# Designing a minibinder against a bacterial STAS domain

The surface we are looking at is a mostly helical face of a bacterial STAS domain-containing protein, where hydrophobic side chains lie among serines and charged residues. A 92-residue minibinder covers it with strands, a loop and a helix.

Here is the target: MIERSADRLNVSGAMVMDNARVLLGEGCAQMTKGDVVFDLSAVAEADSSAVAVMLGWLRHAVRIGAKVSFSGVPAGVLSLAELYGITALLPQA

And here is the starting binder: MRREVIRAALRVFAEAVAATAGAKSATRRVVVPELGVTIDFRSELDDDGDRANYLQVYDADGRAILLLAIFMQPDDPRDRAIFNRIVRRLGE

Folding the sequences together gives this model.
């Protein structure tokens, strides 16, 4: 689930294969031009779909002129990004 | 052993993503008996042109032990750069 508060999008629950495309769409739909922070600190469960979703949000950000960063990224998600070798591509707030 | 499984999975993933980029949907299965795993790949193109690519690795008991995922638009330079980084990771 994604709830917006000002320039922050608060992600909660799971980021897993079963909901990855829904999360991608929800984040993209709520994203606005300018600075946006996805706060992942309430994400309780994640697989590598989380990394895929985050990259998809970054792609959409470029299209609309948003500048996306991430806060509270779970250690497991960062480990998956390192597995891919793409940690540097994920801006962290 | 675990490192060898990860490298095999990344190799299969990178090859399958490239080989199926033109298909609306695709599946592939690679059995790697020397590592005791089966690697399943699935790719689906949605109406927005986003391609979801998933790879799951199963051990000999049929337990899922690894999931890799990437969403791509194949003609997007940023997505191609990310794919190239993943491929370079295989050489490390």
């Amino acid at each position: 689930m994604i709830e917006r508060s000002a320039d922050r999008l608060n992600v909660s629950g799971a980021m897993v294969m079963d909901n990855a495309r829904v999360l991608l769409g929800e984040g993209c739909a709520q994203m606005t031009k300018g600075d946006v922070v996805f706060d992942l600190s309430a994400v309780a469960e994640a697989d590598s779909s989380a990394v895929a979703v985050m990259l998809g949000w970054l792609r959409h950000a470029v299209r609309i002129g948003a500048k996306v960063s991430f806060s509270g990224v779970p250690a497991g998600v960062l480990s998956l990004a390192e597995l891919y070798g793409i940690t540097a591509l994920l801006p962290q707030a | 052993m675990r490192r060898e499984v990860i490298r095999a999975a990344l190799r299969v993933f990178a090859e399958a993503v490239a080989a199926t980029a033109g298909a609306k949907s695709a599946t592939r299965r690679v059995v790697v008996p020397e590592l005791g795993v089966t690697i399943d790949f699935r790719s689906e193109l949605d109406d927005d042109g986003d391609r979801a690519n998933y790879l799951q690795v199963y051990d000999a008991d049929g337990r899922a032990i690894l999931l890799l995922a990437i969403f791509m638009q194949p003609d997007d330079p940023r997505d191609r750069a990310i794919f190239n980084r993943i491929v370079r990771r295989l050489g490390e």

Every structure and every verdict on binding comes from computation, with nothing measured. Each variant is made from the best design so far, the current lead, and compared with it.

## L67M

We begin on the binder's fourth strand with L67M, and predicted affinity decreases. The original leucine rests against the target's Met17 and Asp47, with a backbone hydrogen bond to Ser48. With methionine, the complex cannot be placed reliably, so we can only guess that a branched side chain fits better than a long, flexible one. We keep leucine.

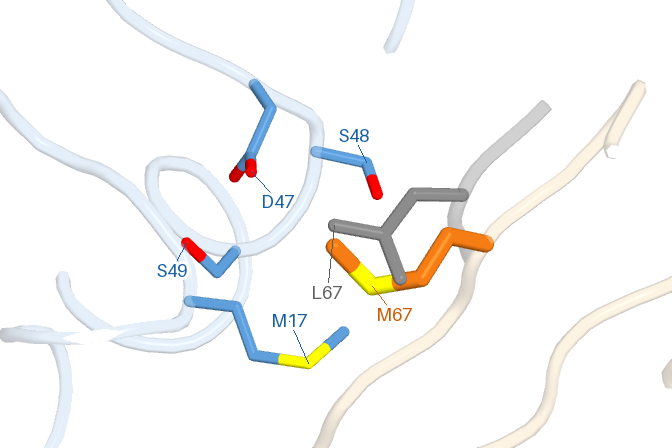
L67M beside the target's Met17, Asp47, Ser48 and Ser49, with the old side chain gray, the new one orange and target residues blue. Only one of the repeated predictions is pictured each time, with dashes for its possible hydrogen bonds; the text goes by what most predictions agree on, which may be fewer bonds.

## R89Q

R89Q, in the binder's second helix, is expected to reduce affinity. Arginine forms a salt bridge with the target's Glu82, hydrogen-bonds to that residue's backbone and lies against Tyr84 and Gly85. Glutamine retains only the Gly85 contact, probably for lack of reach and charge. Arginine stays.

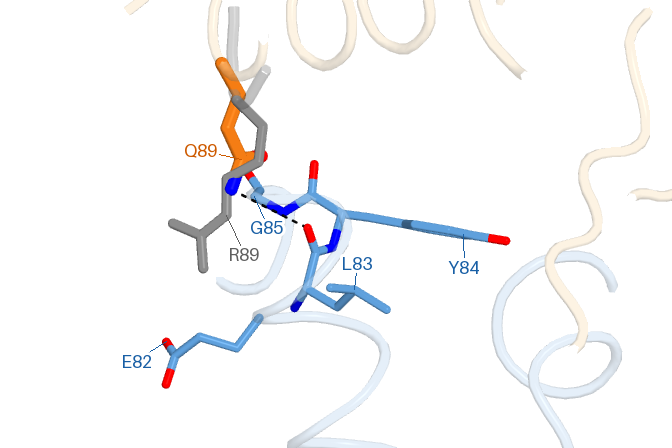
R89Q with the target's Glu82, Leu83, Tyr84 and Gly85.

## A52Q/A69V/D79Q

When A52Q, A69V and D79Q arrive together, predicted affinity decreases. In the current lead, the binder's Ala52 touches the target's Arg21, its Ala69 makes a backbone hydrogen bond to Tyr84, and its Asp79 pairs with Arg59. The variant has no dependable binding geometry, and we cannot single out a cause. None of these edits is kept.

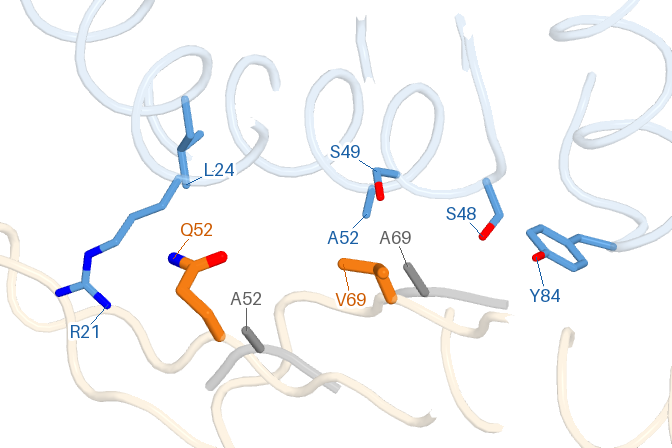
A69V and A52Q near the target's Arg21, Leu24, Ser48, Ser49, Ala52 and Tyr84.

## R51A

Now take R51A, on the third strand: predicted affinity increases sharply. The arginine has no consistent target contact, and alanine only grazes the target's Arg21. Elsewhere, however, the binder's Glu44 and Asp50 gain backbone hydrogen bonds with Arg21, and its Asp76 gains a salt bridge to Arg63. Removing a bulky positive group plausibly lets the binder settle against this arginine-rich surface. This variant becomes the current lead.

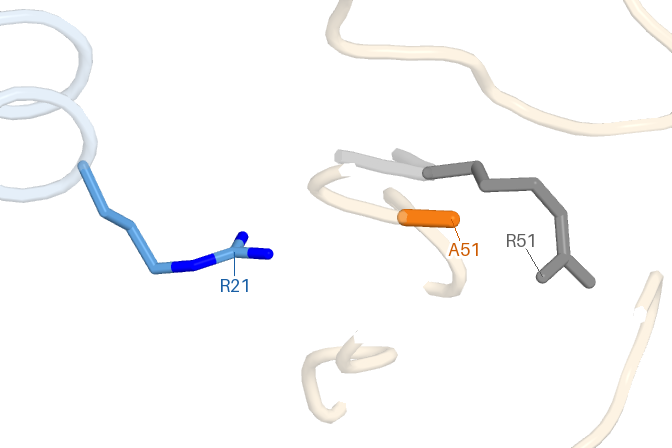
R51A next to the target's Arg21.

## Q73Y

Q73Y, in the loop after the fourth strand, is expected to enhance affinity. Glutamine already contacts the target's Arg59 and hydrogen-bonds to Arg63. Tyrosine does both and also lies against Arg63, so its flat ring may offer the arginines a better surface. The binder's Phe71 gains a backbone hydrogen bond with Arg59 and its Ala69 meets Ser49, although its Ile82 leaves Leu55. We carry tyrosine forward.

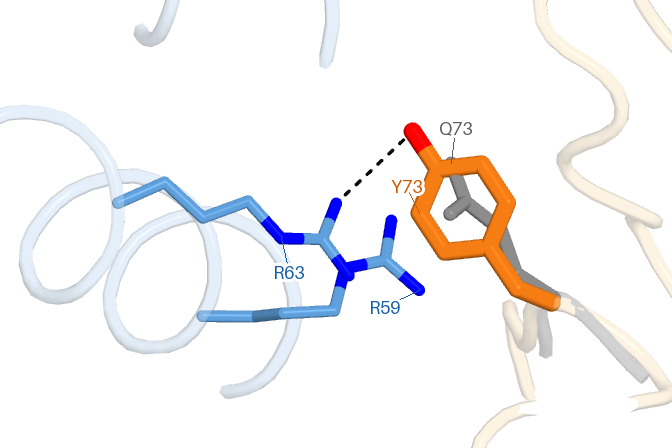
Q73Y with the target's Arg59 and Arg63.

## E44Q/I70L/Y73V

Predicted affinity decreases with E44Q/I70L/Y73V. On the second strand, Gln44 preserves the backbone hydrogen bond with the target's Arg21, while Leu70, like isoleucine, only skims the target. Val73 loses the hydrogen bond to Arg63 and scarcely reaches either Arg59 or Arg63. That looks like the costliest change, but this variant does not isolate it. The current lead stands.

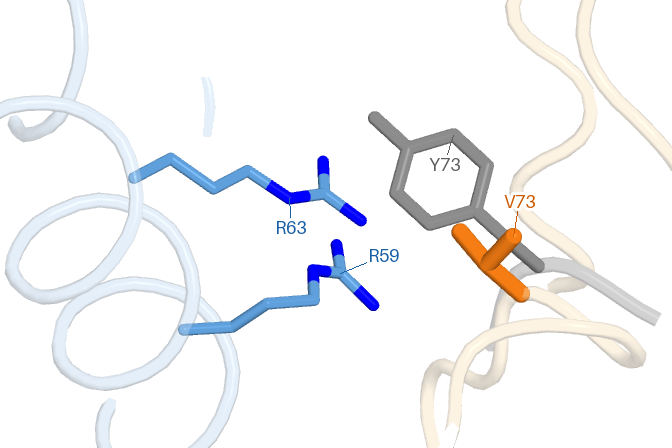
Y73V with the target's Arg59 and Arg63.

## L10R/D50Q/Y73Q

The combination L10R/D50Q/Y73Q is expected to reduce affinity greatly. Position 10, in the first helix, has no regular target contact either way. Gln50 turns a salt bridge with the target's Arg59 into a hydrogen bond, and Gln73 loses hold of Arg63. Salt bridges from the binder's Asp46 to Arg21 and Asp76 to Arg63 also disappear. We already know that tyrosine outperforms glutamine at 73, but we cannot apportion the loss. We discard the set.

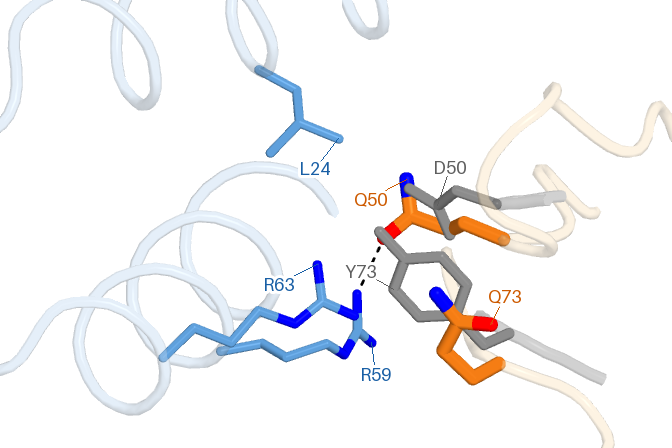
D50Q and Y73Q with the target's Leu24, Arg59 and Arg63.

## A52I

With A52I, on the third strand, predicted affinity decreases steeply. Isoleucine makes fuller contact with the target's Arg21 than alanine does, while the binder's Gln56 loses Met17 and its Ala69 regains a backbone hydrogen bond to Tyr84. The contacts alone do not explain so large a drop; perhaps the extra bulk shifts the sheet. Alanine remains.

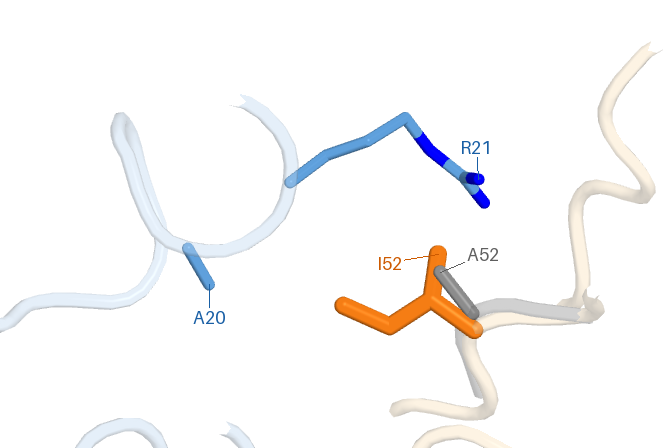
A52I beside the target's Ala20 and Arg21.

## D76N

D76N leaves predicted affinity about the same. This loop aspartate forms a salt bridge with the target's Arg63, whereas asparagine makes no lasting contact. Notice that the binder's Asp48 now pairs with Arg63, which may make up the difference. The current lead is unchanged.

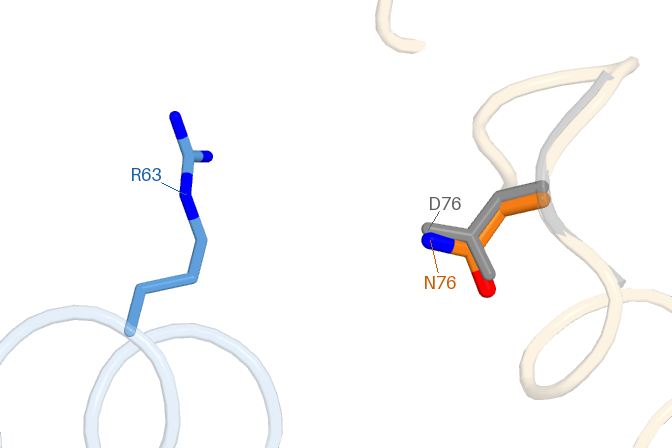
D76N near the target's Arg63.

## Y73W

What about Y73W? It is expected to reduce affinity substantially. Tryptophan still lies against the target's Arg59 but loses tyrosine's contact and hydrogen bond with Arg63, and the binder's Asp76 loses its salt bridge there too. The larger ring system seems a poor fit beside these arginines, so we keep tyrosine.

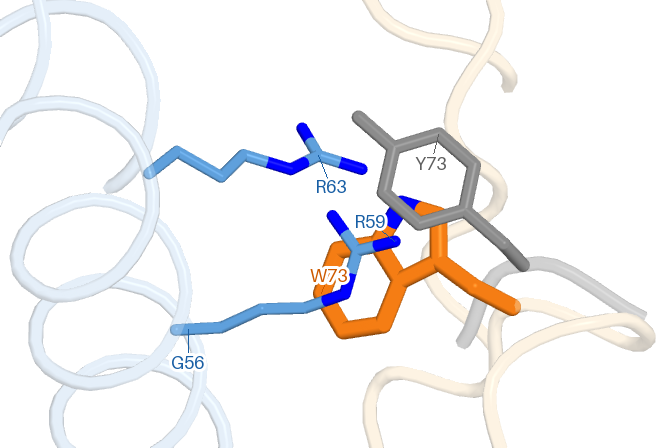
Y73W with the target's Gly56, Arg59 and Arg63.

## D50L/A69V/D76S

For D50L/A69V/D76S, predicted affinity increases. Leu50 gives up the salt bridge to the target's Arg59 and only brushes that residue and Leu24. Ser76 gives up the bridge to Arg63. But where Ala69 touches just Ser49, Val69 nestles against the target's Ser48, Ser49 and Ala52, and makes a backbone hydrogen bond with Ser48 as the binder's Leu67 loses its own.

Meanwhile, the binder's Glu44 replaces Asp46 as the salt-bridge partner of Arg21, and its Ile82 reaches Leu89. Closer packing by valine is an attractive explanation, though this variant alone cannot establish it. All three edits enter the current lead.

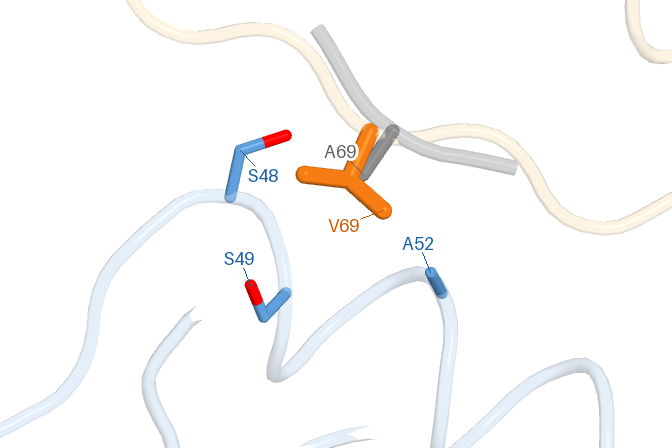
A69V with the target's Ser48, Ser49 and Ala52.

## E44M

E44M is expected to reduce affinity. Methionine can lie along the target's Arg21, but it cannot reproduce glutamate's salt bridge, and the binder's Val69 also loses touch with Ser48. The negative charge appears useful here, and glutamate stays.

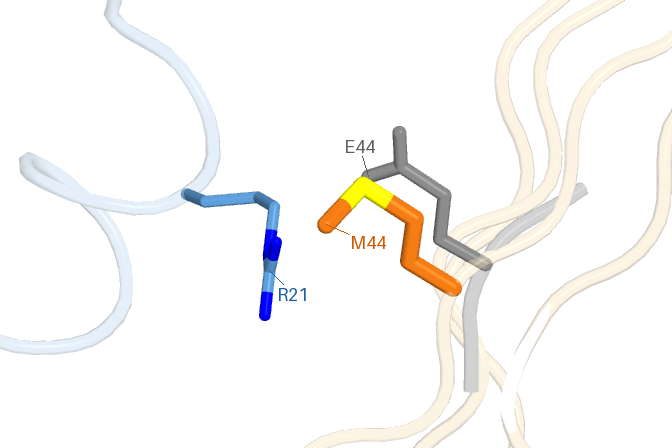
E44M beside the target's Arg21.

## E44A/L68R/Y73F

Put E44A, L68R and Y73F together, and predicted affinity decreases markedly. These edits remove the carboxylate that pairs with the target's Arg21, put a charge where leucine meets Tyr84, and delete the tyrosine hydroxyl near Arg63. Any of them could matter, and the modelled complex is too uncertain to show new contacts. We keep none.

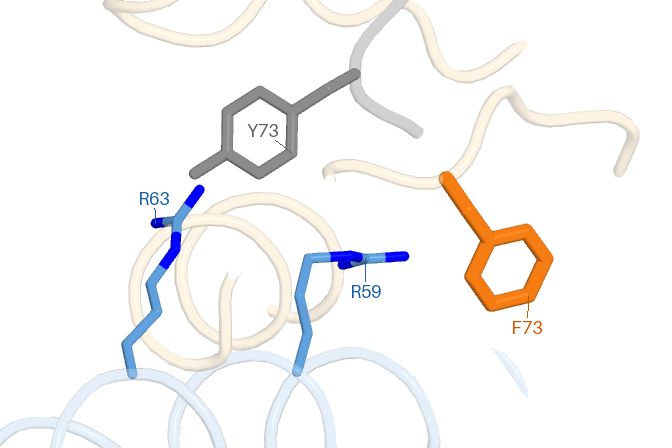
Y73F near the target's Arg59 and Arg63, with the variant superimposed on the earlier design's pose.

## Y73H

Predicted affinity is essentially unchanged by Y73H. Histidine loses the hydrogen bond to the target's Arg63 and makes only glancing contact with Arg59. The contacts do not explain this tolerance, but it tells us that the hydrogen bond is dispensable in this background. With no clear gain, tyrosine remains.

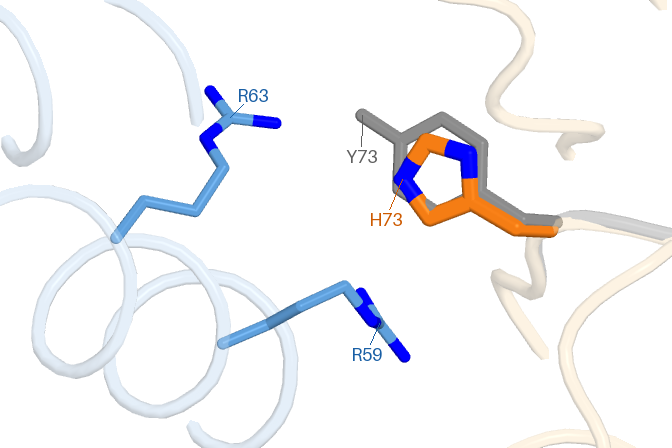
Y73H with the target's Arg59 and Arg63.

## V69D

V69D is expected to reduce affinity severely. Aspartate makes hydrogen bonds to the target's Ser48 and Ser49, yet loses valine's packing with the target's Ser48 and Ala52. Burying a carboxylate probably costs more in lost hydration than those bonds repay. The binder's Arg78 also ends up near the like-charged Arg59 of the target. We retain valine.

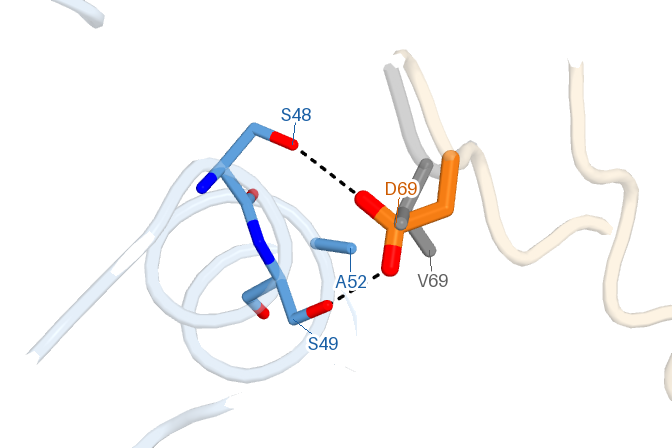
V69D with the target's Ser48, Ser49 and Ala52.

## V69A

With the reversal V69A, predicted affinity decreases. Alanine makes backbone hydrogen bonds to the target's Ser48 and Tyr84, but its packing shrinks to Ser49 alone. This isolates position 69: valine contributes to the current lead, apparently by filling space that alanine leaves open. Its presence in the earlier, unsuccessful A52Q/A69V/D79Q shows why we should not judge an edit by its group. Valine stays.

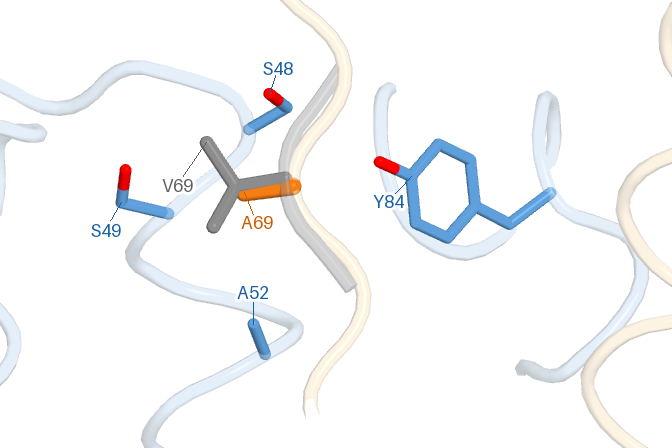
V69A with the target's Ser48, Ser49, Ala52 and Tyr84.

## I82Y

Back in the second helix, I82Y is expected to reduce affinity considerably. Isoleucine contacts the target's Leu89, whereas tyrosine meets Leu55 instead. The binder's Val69 loses Ser48, and its Glu44 trades the Arg21 salt bridge for a backbone hydrogen bond. These distant changes suggest that the large ring alters how the binder sits. We keep isoleucine.

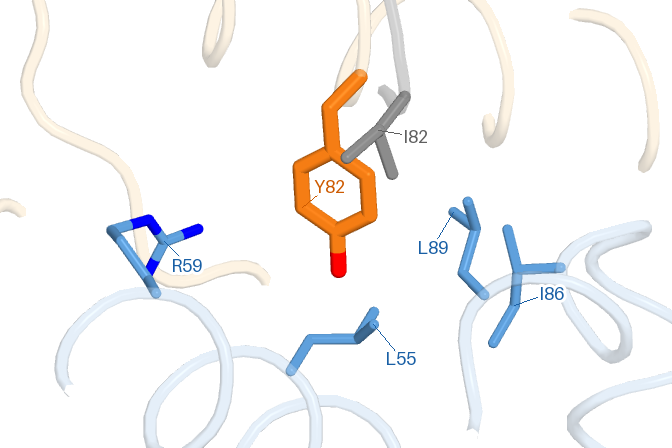
I82Y among the target's Leu55, Arg59, Ile86 and Leu89.

## I86L

One helical turn along, we try I86L, and predicted affinity decreases strongly. Both isomers contact the target's Tyr84, but with leucine the binder's Leu68 loses that ring and its Val69 loses Ser48. Moving the side chain's branch point may be enough to disturb the neighboring packing. Isoleucine is retained.

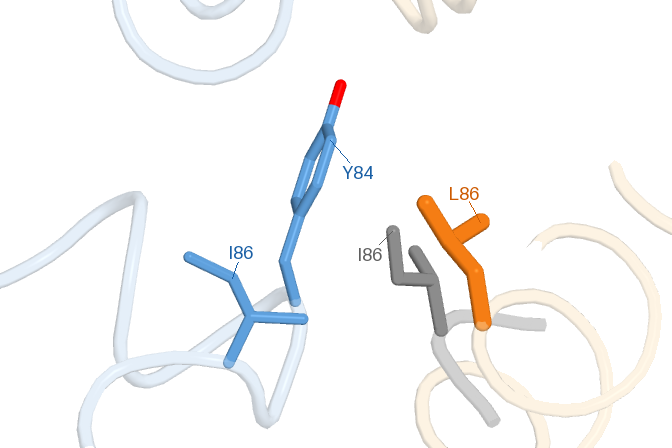
The binder's I86L edit with the target's Tyr84 and Ile86.

## L67Q

L67Q is expected to reduce affinity. Glutamine keeps contact with the target's Met17 and makes hydrogen bonds to Asp47 and, through the backbone, Ser48. However, the binder's Val69 loses the target's Ser48 and Ala52. As with methionine, an unbranched side chain may seat this strand less well than leucine does. The current lead holds.

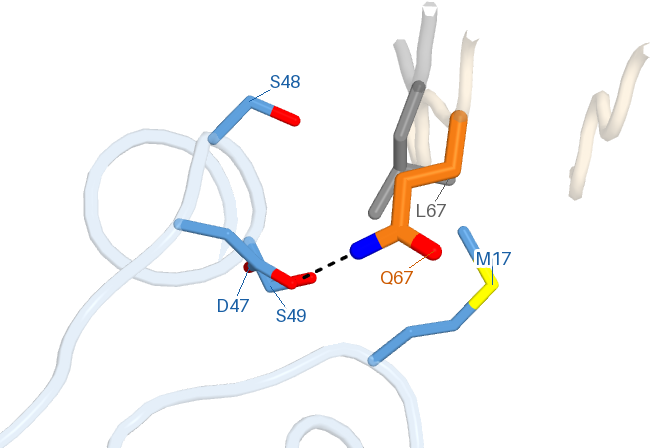
L67Q with the target's Met17, Asp47, Ser48 and Ser49.

## What this target wants from a binder

The best design carries D50L/R51A/A69V/Q73Y/D76S. Its predicted affinity is far higher than that of the starting design, and its interface is modelled with confidence.

Here is its sequence: MRREVIRAALRVFAEAVAATAGAKSATRRVVVPELGVTIDFRSELDDDGLAANYLQVYDADGRAILLLVIFMYPDSPRDRAIFNRIVRRLGE

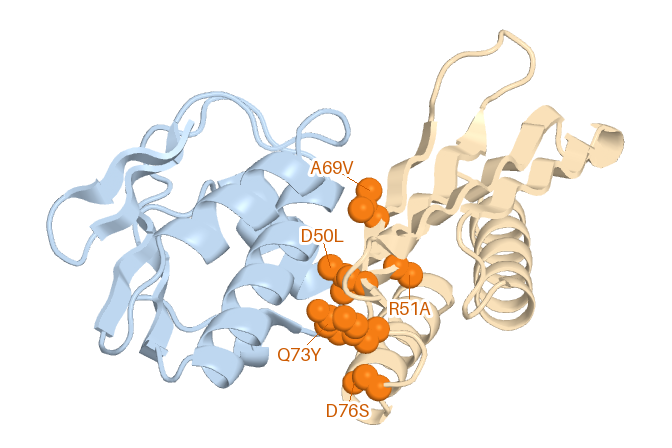
The final complex, with the target pale blue, the binder pale orange and side chains that differ from the start as orange spheres.

At the center, the predictions favor a closely fitted hydrophobic strand. The binder needs leucine at 67 against the target's Met17 and Asp47, and a compact nonpolar valine at 69 against the target's Ser48, Ser49 and Ala52. Its Phe71 spans the target's Ala20, Arg21, Leu24, Ala52 and Val53, while its Tyr54 and Gln56 cover Met17, although no variant tests those three positions.

Around the target's Tyr84, the favored arrangement brings together the binder's Leu68, Ile86 and Leu90, with its long, positive Arg89 reaching the backbone of Glu82. Nearby, the binder's Ile82 suits the target's Leu89.

Toward the target's arginines, the predictions favor glutamate at binder position 44, alanine at 51 and 52, and tyrosine or histidine at 73. The binder's Asp48 and Asp79 pair with Arg63 and Arg59, but not every salt bridge is needed: the best design does without the aspartates at 50 and 76.

What the predictions disfavor on the binder is arginine at 51, extra bulk at 52 or 82, tryptophan at 73, leucine in place of isoleucine at 86, and polar replacements at 67 or 69, even when they bring new hydrogen bonds.